# Nanobody variants against 3-oxoacyl-ACP reductase

A largely polar protein surface is hard to grip, because every group a binder buries must trade its water for a suitable partner. That is the problem at this site on 3-oxoacyl-ACP reductase, where helices, loops and a short strand present many polar side chains and a few hydrophobic ones. The binder is a 126-residue nanobody. All structures and outcomes here come from computation, not experiment.

Target sequence: MLPPKTVVISGGSKGLGAAMISAFLNKGYRVATFSRQSNGFITQQQLSNTNFFYWESVDANDLSKIKSFVNNVNSKFGHIDILINNIARLAEGLLVFSSDNEIISLLNTNILAPIILTRECSKSMLKRNTGVILNVSSINAIKGHKGVSLYSATKAALDGMTRSLAREFGPANIRINSLVPGFFDSDMVSYLSENRRKQILKRTPIGRLSKIEEISKVALFICSEEAAFITGQNIVVDGGISC

Starting nanobody: EVQLVESGGGLVQAGGSLRLFCAASGFTFKHYEDAWLRQAPGKRREWVADIDSGGRTIYADSVKDRFTISRDNAKNTVSLQMNSLKPEDTAIYFCAAIAYERVPSSGNLRNVAAYWGQGTQVTVSS

Folding the sequences together gives this model.
């Protein structure tokens, strides 16, 4: 009997990460994730999906602990078939007011952690000549908005890595893509003013915010065998707002 | 062998209060989380509250500010104080625990085992 496939999803305690974890677990995948602290979602998955769900407390700013996490997932589940780089911090503010420490912390979380995860997870994938990597990017990487320059830079860095690594990994039967979500119903969007929300809806051809499940279902598809000819791409799921 | 035994369930009128207890035995882990979950008729089991070995608590939005989880380490008991009860709080309430260990190479916590109690019924009448 073949073992279930293993998915690593970084930053899985809430939001899109939690939605993707639920979607992959419901499809019979084993899922490993990390976050700094546990919460009700993590607790529920640990109790309801004990043999299929693995969590560690990891701060993404501590890159050595990310390497340890990958080693522990390989020990627990034997191999890693799919990596989803979802962890990120949103940073808002004018660039001239950004401190050095804030910048370094953002780069560590949004760029360095995905790079280290990709390097460590790809070792198993290269040995097995199979794998899928999905980088969660943002429409902020492809369309400019005031006040998100650092965040946009970090997400655009992932898109560049996606294209370059698609050429490196293609011969090894490893696909890598960027998922580019727009605005979806989450805690992040709930902080927006009513005027800002109305502007987003007005500019979105579909005329509404995405349901978070609409994005996690695309992640499932991109990572499935049905997407076997898709690599090196930005897959935009934004209701048309950035077109 | 780890055992979790719930008590304190019963019938209470809406607006009332009830306190649940969970007695734990055989638990040898330094790092752990105690949780309460509940299952209403015809629904899936849902998470209610957590308390970790350091005393940090978190709550589901539906019970926040009405329920309080606490632990007595000397007695190895976890309790759930439920105030301002509503008919929708009617459910079987389960005590659960998740054991963790620190990974020697990194110090990261990881889960190693999960345990459940048998449940206790709470019924809130209108």
């Amino acid at each position: 009997m073949l073992p279930p496939k293993t998915v690593v999803i970084s930053g899985g305690s809430k939001g899109l990460g939690a939605a993707m974890i639920s979607a992959f677990l419901n499809k019979g995948y084993r899922v490993a994730t990390f976050s700094r602290q546990s919460n009700g979602f993590i607790t529920q998955q640990q109790l309801s999906n004990t043999n299929f769900f693995y969590w560690e407390s990891v701060d993404a700013n501590d890159l050595s602990k990310i390497k340890s996490f990958v080693n522990n997932v390989n020990s627990k589940f034997g191999h890693i078939d799919i990596l989803i780089n979802n962890i990120a911090r949103l940073a808002e503010g004018l660039l001239v007011f950004s401190s050095d420490n804030e910048i370094i912390s953002l780069l560590n979380t949004n760029i360095l952690a995905p790079i280290i995860l990709t390097r460590e997870c790809s070792k198993s994938m290269l040995k097995r000549n199979t794998g899928v990597i999905l980088n969660v990017s943002s429409i902020n990487a492809i369309k400019g908005h005031k006040g998100v320059s650092l965040y946009s830079a970090t997400k655009a860095a992932l898109d560049g890595m996606t294209r370059s690594l698609a050429r490196e990994f293609g011969p090894a039967n490893i696909r890598i893509n960027s998922l580019v979500p727009g605005f979806f119903d989450s805690d992040m969007v709930s902080y927006l003013s009513e005027n800002r929300r109305k502007q987003i809806l007005k500019r979105t051809p579909i005329g509404r915010l995405s349901k978070i499940e609409e994005i996690s279902k695309v992640a499932l598809f991109i990572c499935s065998e049905e997407a076997a000819f898709i690599t090196g791409q930005n897959i935009v799921v934004d209701g048309g707002i950035s077109c | 062998e780890v055992q979790l035994v719930e008590s304190g369930g019963g019938l209470v009128q809406a607006g009332g209060s009830l306190r649940l207890f969970c007695a734990a035995s055989g638990f040898t882990f330094k790092h752990y989380e105690d949780a309460w979950l509940r299952q209403a008729p015809g629904k899936r089991r849902e998470w209610v509250a957590d308390i970790d070995s350091g005393g940090r608590t978190i709550y589901a939005d539906s019970v926040k500010d009405r329920f309080t989880i606490s632990r007595d380490n000397a007695k190895n008991t976890v309790s759930l104080q439920m105030n301002s009860l509503k008919p929708e709080d009617t459910a079987i309430y389960f005590c659960a625990a998740i054991a963790y260990e620190r990974v020697p190479s990194s110090g990261n916590l990881r889960n190693v085992a999960a345990y459940w109690g048998q449940g206790t019924q709470v019924t809130v009448s209108s």

Residues are numbered sequentially along each chain, not by an antibody convention. Each round modifies the parent, meaning the best design so far.

Round 1. Against the target, the Ala96Val + Tyr100Leu + Asn108Asp form is predicted to perform worse than the parent. All three swaps lie in CDR3. Neither design can be placed reliably on the target, so contacts cannot explain the difference. The starting nanobody remains the parent.

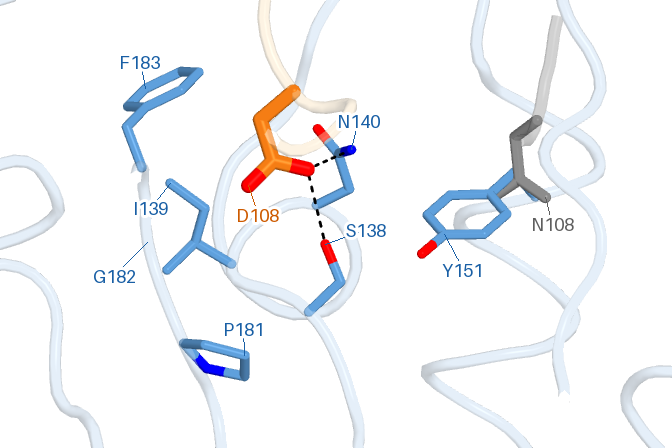
Asn108Asp near target Ser138, Asn140, Tyr151 and Phe183, with the old binder laid onto the new pose, the old side chain gray, the new one orange and target residues blue. Dashes in these pictures mark polar contacts in a single prediction; the discussion ignores those that don't recur across predictions.

Round 2. The predicted effect of Asn108Ser on binding is strongly favorable. The nanobody now takes a definite position, with Ser108 in CDR3 resting against target Glu56 and hydrogen-bonding to the backbone of target Ser57. A small hydroxyl side chain probably fits closer to this strand than the bulkier amide can. This variant becomes the parent.

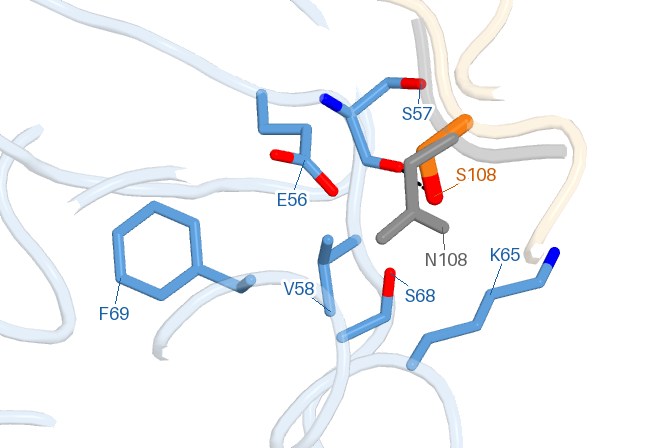
Asn108Ser beside target Glu56, Ser57 and Val58.

Round 3. Ser105Arg + Ser108Asp on the binder: predicted binding is sharply down from the parent. In the parent's CDR3, Ser105 hydrogen-bonds to target Ser68, and Ser108 to the backbone of target Ser57. The variant has no dependable placement. Charged groups may be too costly to bury here, though neither swap is tested alone. Both are dropped.

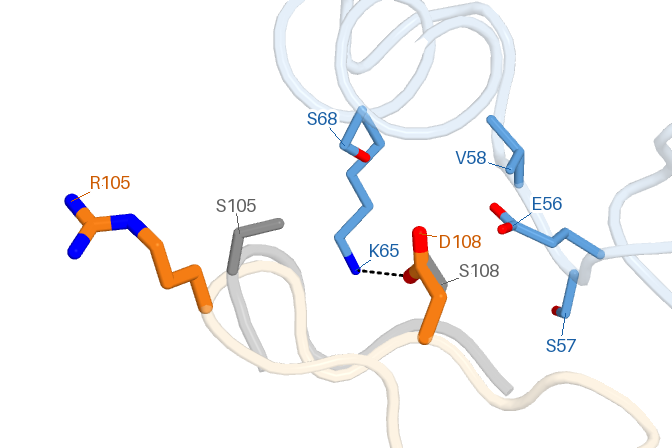
Ser105Arg + Ser108Asp with target Glu56, Ser57, Lys65 and Ser68.

Round 4. Note: Ala97Ile + Leu109Ile + Arg110Asn is expected to weaken the complex greatly. In the parent's CDR3, Ala97 grazes target Leu47, the Leu109 backbone pairs with target Ser57, and Arg110 lies against target Tyr54. The variant's position is too uncertain to show which contact suffers, and the parent stays.

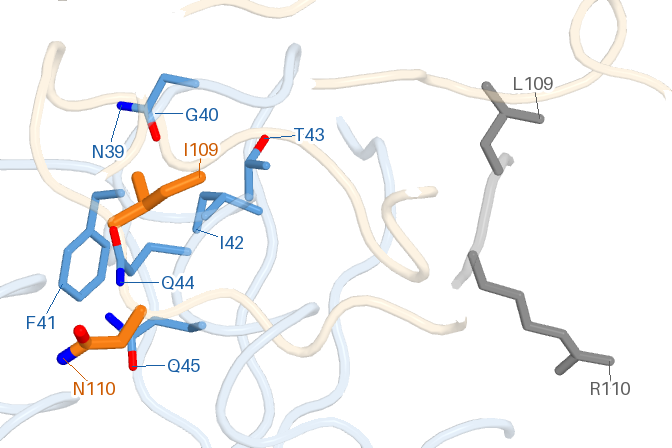
Leu109Ile + Arg110Asn laid onto the parent's pose, with target Asn39 through Gln45.

Round 5. The Asp50Glu + Tyr100Leu + Ser106Asp form is predicted to perform far worse than the parent. Beforehand, Asp50 in CDR2 hydrogen-bonds to target Thr43, Tyr100 bonds to target Gln46 and leans on Trp55, and Ser106 skims target Glu56, Lys65 and Ser68. Afterward, no reliable arrangement emerges. Losing the tyrosine or adding an acid near target Glu56 could be responsible. None of the swaps is kept.

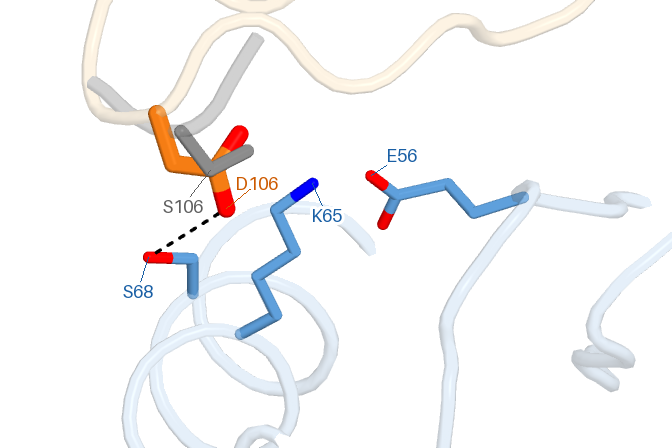
Ser106Asp with target Glu56, Lys65 and Ser68.

Round 6. The computed effect of Ile98Val + Asn111Ala on binding is unfavorable. At CDR3 position 98, valine keeps contact with target Gln46 and Leu47 but no longer reaches Thr43. Alanine cannot make the Asn111 side chain's hydrogen bonds to the target backbone at Phe53 and Trp55, a plausible cost. Binder Trp47 and Ala114 also lose touch with target Thr43 and Thr50, respectively. The parent stands.

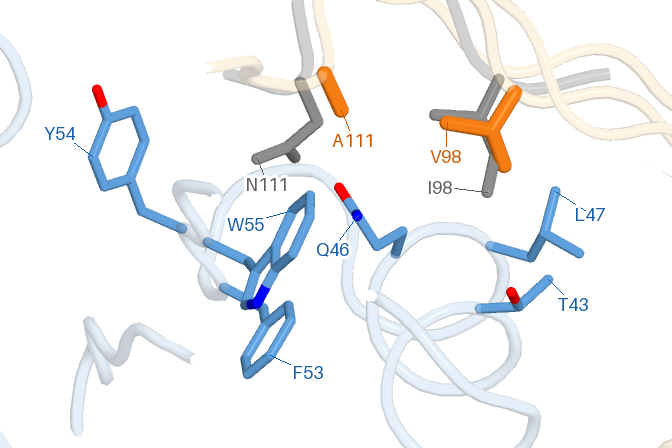
Ile98Val + Asn111Ala among target Thr43, Gln46, Leu47, Phe53 and Trp55.

Round 7. Ser105Gln + Ser108Lys + Asn111Gly on the binder: modelled binding falls far below the parent's. The original side chains all make hydrogen bonds, to target Ser68 or to the strand backbone. Lengthening two and removing the third probably disrupts that fit, but the variant cannot be positioned with any certainty. It is set aside.

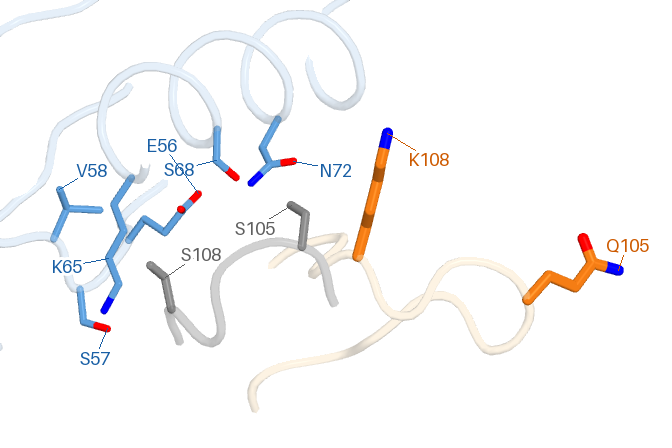
Ser105Gln + Ser108Lys laid onto the parent's pose, near target Glu56, Ser57, Ser68 and Asn72.

Round 8. Note: Val103Pro is expected to weaken the complex severely. Val103 in CDR3 sits against target Glu56 and Asn72, and this swap alone leaves the nanobody without a trustworthy placement. Proline restricts the backbone and lacks an amide hydrogen, so it may prevent the loop shape that the site needs. Valine stays.

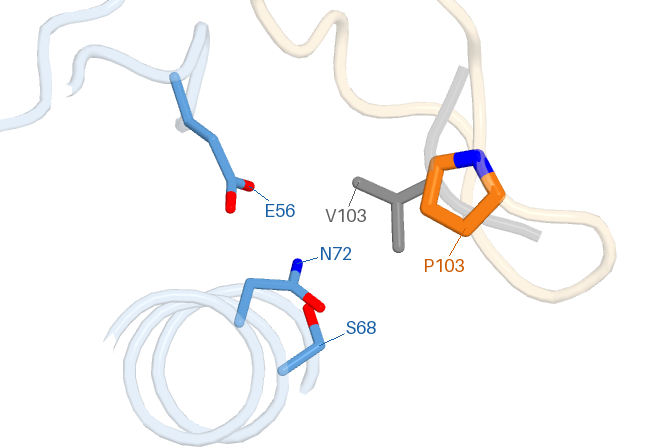
Val103Pro with target Glu56, Ser68 and Asn72.

Round 9. Against the target, the Tyr100Phe form is predicted to perform worse than the parent. The ring still lies against target Gln46 and Trp55, but the hydrogen bond to Gln46 is gone. Only the hydroxyl differs, which suggests that this bond adds something beyond the ring's packing. The parent is retained.

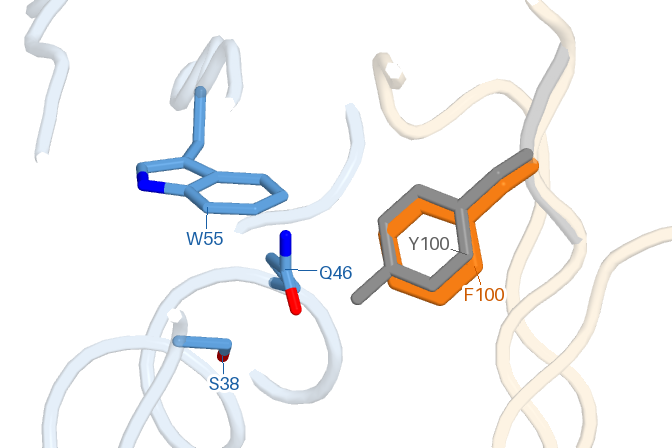
Tyr100Phe with target Ser38, Gln46 and Trp55.

Round 10. The predicted effect of Glu33Thr + Ile98Val + Tyr100Arg on binding is favorable. Arg100 keeps contact with target Trp55 and hydrogen-bonds to Ser38 instead of Gln46. Thr33 removes a CDR1 charge from the interface's edge, and Val98 again gives up target Thr43. Nearby, binder Arg110 gains contact with target Glu56, while the Asn111 side chain trades its strand hydrogen bonds for one to target Gln46. No single swap can be credited, and all three enter the new parent.

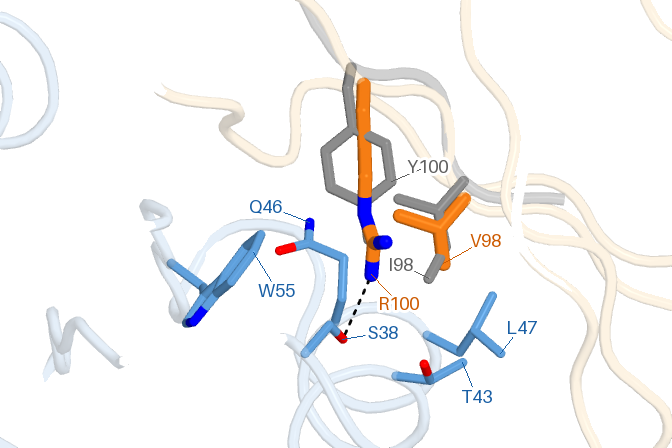
Ile98Val + Tyr100Arg with target Ser38, Thr43, Gln46, Leu47 and Trp55.

Round 11. Val103Pro + Ser108Asn + Asn111Ala on the binder: predicted binding is steeply down from the parent. The replaced residues meet target Gln46 and the strand from Trp55 to Ser57, and the variant has no well-defined position. This agrees with rounds 2 and 8, which separately disfavor Asn108 and Pro103. The swaps are discarded.

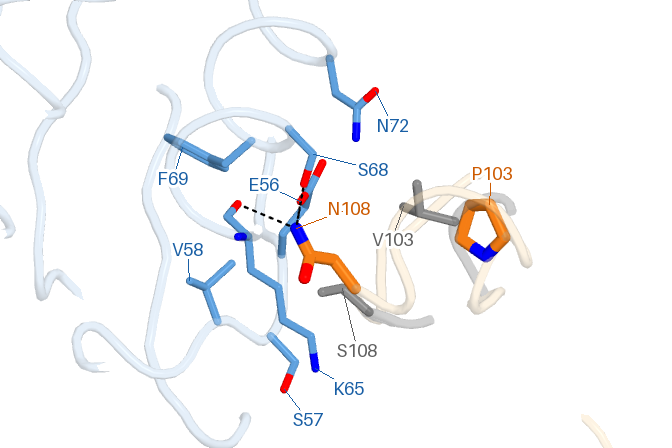
Val103Pro + Ser108Asn with target Glu56, Ser57, Ser68 and Asn72.

Round 12. Note: Asp50Leu + Asn111Leu is expected to weaken the complex greatly. Leu50 touches target Gly40 and Thr43, and Leu111 touches target Gln46 and Trp55, but the hydrogen bonds from both positions disappear. Binder Arg100 also loses its bond to target Ser38, although Arg110 gains one to target Tyr54. Hydrophobic contact seems a poor substitute for polar pairing here. The parent stays.

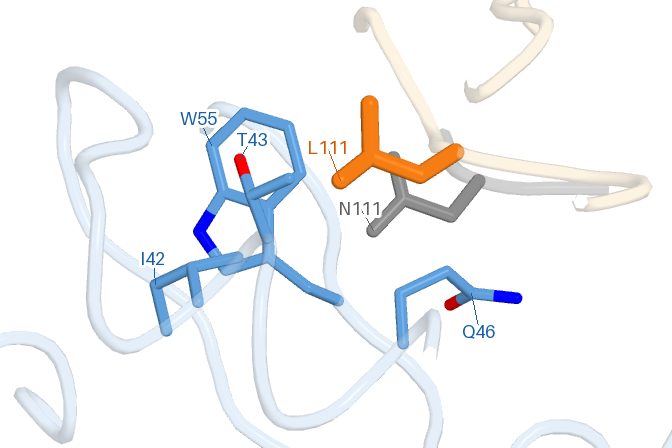
Asn111Leu with target Ile42, Thr43, Gln46 and Trp55.

Round 13. The Asp50Glu + Arg100Tyr form is predicted to perform better than the parent. Glu50, longer by a methylene, keeps the hydrogen bond to target Thr43 and adds packing there. Tyr100 gives up arginine's bond to target Ser38 and restores the one to Gln46, while the Asn111 side chain returns to the backbone of target Phe53 and Trp55. Either swap may drive the gain, and both are carried forward.

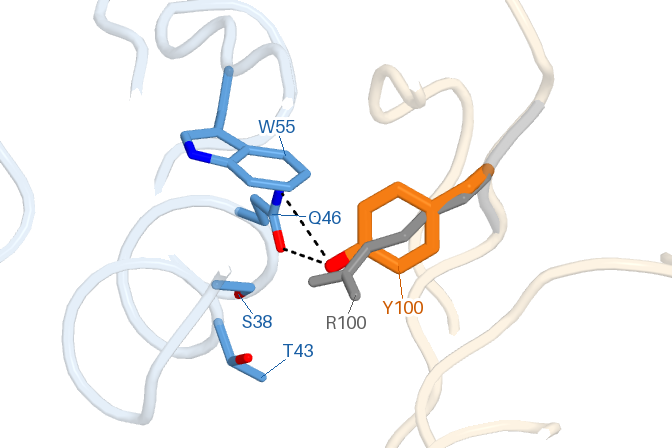
Arg100Tyr with target Ser38, Thr43, Gln46 and Trp55.

Round 14. The computed effect of Ile58Glu on binding is about null. This CDR2 position exchanges packing against target Asn39 for a hydrogen bond to the Gly40 backbone. Meanwhile, binder Arg56 loses its bond to target Ser38, and Trp47 loses its contact with target Thr43 and its bond to Gln44. Gains and losses may cancel, and Ile58 is kept.

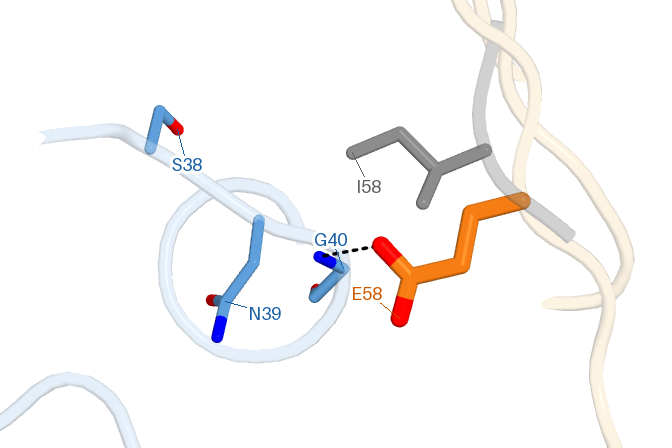
Ile58Glu with target Ser38, Asn39 and Gly40.

Round 15. Tyr115Phe on the binder: predicted binding is essentially flat against the parent. Either ring at this CDR3 position only brushes target Leu47, so this hydroxyl, unlike that of Tyr100, appears to contribute little. The parent is unchanged.

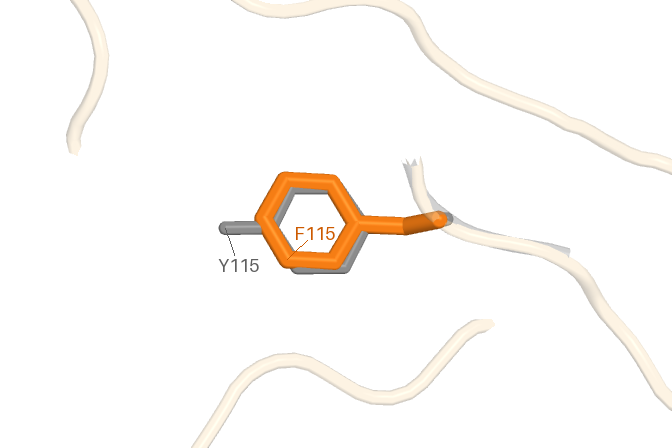
Tyr115Phe, with no target residue near enough to be drawn.

Round 16. Note: Leu109Tyr + Arg110Thr is expected to weaken the complex. Tyr109 preserves the backbone hydrogen bonds to target Ser57. Thr110 still lies against target Tyr54 and adds bonds to it and to the Trp55 backbone, while binder Asn111 gains one to target Gln46. These contacts do not explain the decline, and the pair is dropped.

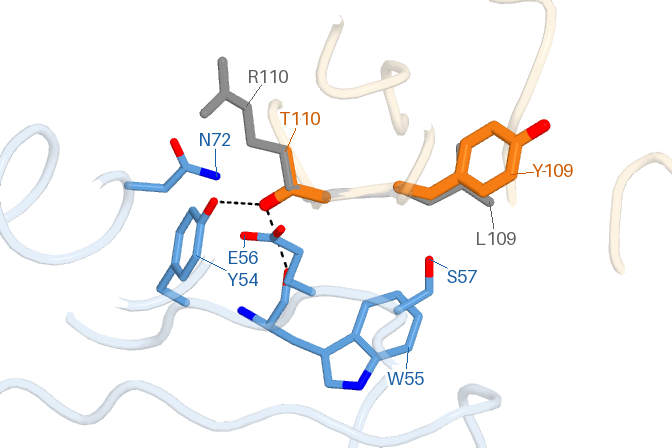
Leu109Tyr + Arg110Thr with target Tyr54, Trp55, Glu56 and Ser57.

The best design overall comes from round 13. It carries Glu33Thr + Asp50Glu + Ile98Val + Asn108Ser and is predicted to bind far better than the start, through a well-defined interface.

Final nanobody: EVQLVESGGGLVQAGGSLRLFCAASGFTFKHYTDAWLRQAPGKRREWVAEIDSGGRTIYADSVKDRFTISRDNAKNTVSLQMNSLKPEDTAIYFCAAVAYERVPSSGSLRNVAAYWGQGTQVTVSS

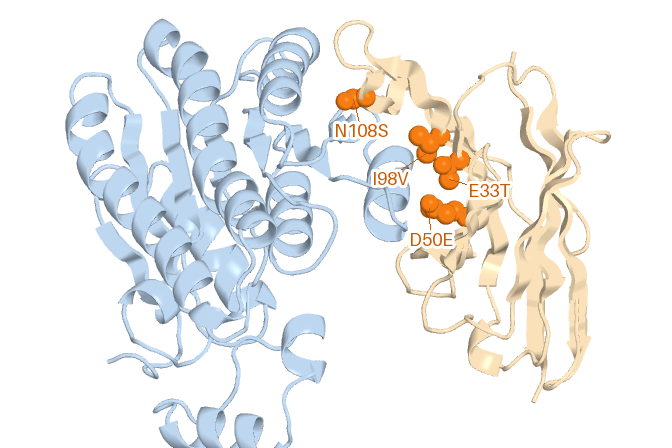
The whole final complex, with the target pale blue, the binder pale orange and the side chains that differ from the start as orange spheres.

For this target, the predictions favor a CDR3 that hydrogen-bonds along the strand from target Phe53 to Ser57. That calls for a small serine at binder position 108, backbone pairing at 109 and an asparagine amide at 111. At 100, tyrosine is preferred to phenylalanine, and arginine is workable in combination. Binder Val103, Ser105 and Arg110 extend the contact to target Glu56, Ser68 and Tyr54, respectively.

On the neighboring helix, the favored design offers target Thr43 an acidic hydrogen-bond partner at binder position 50, with framework Trp47 alongside. It surrounds target Leu47 with the hydrophobic binder residues Leu37, Ala96, Val98, Ala114 and Trp116.

The predictions disfavor proline at binder position 103 and asparagine at 108. On the weaker evidence of combined swaps, they also disfavor charged or long side chains at 105 and 108, and nonpolar replacements at 50 and 111.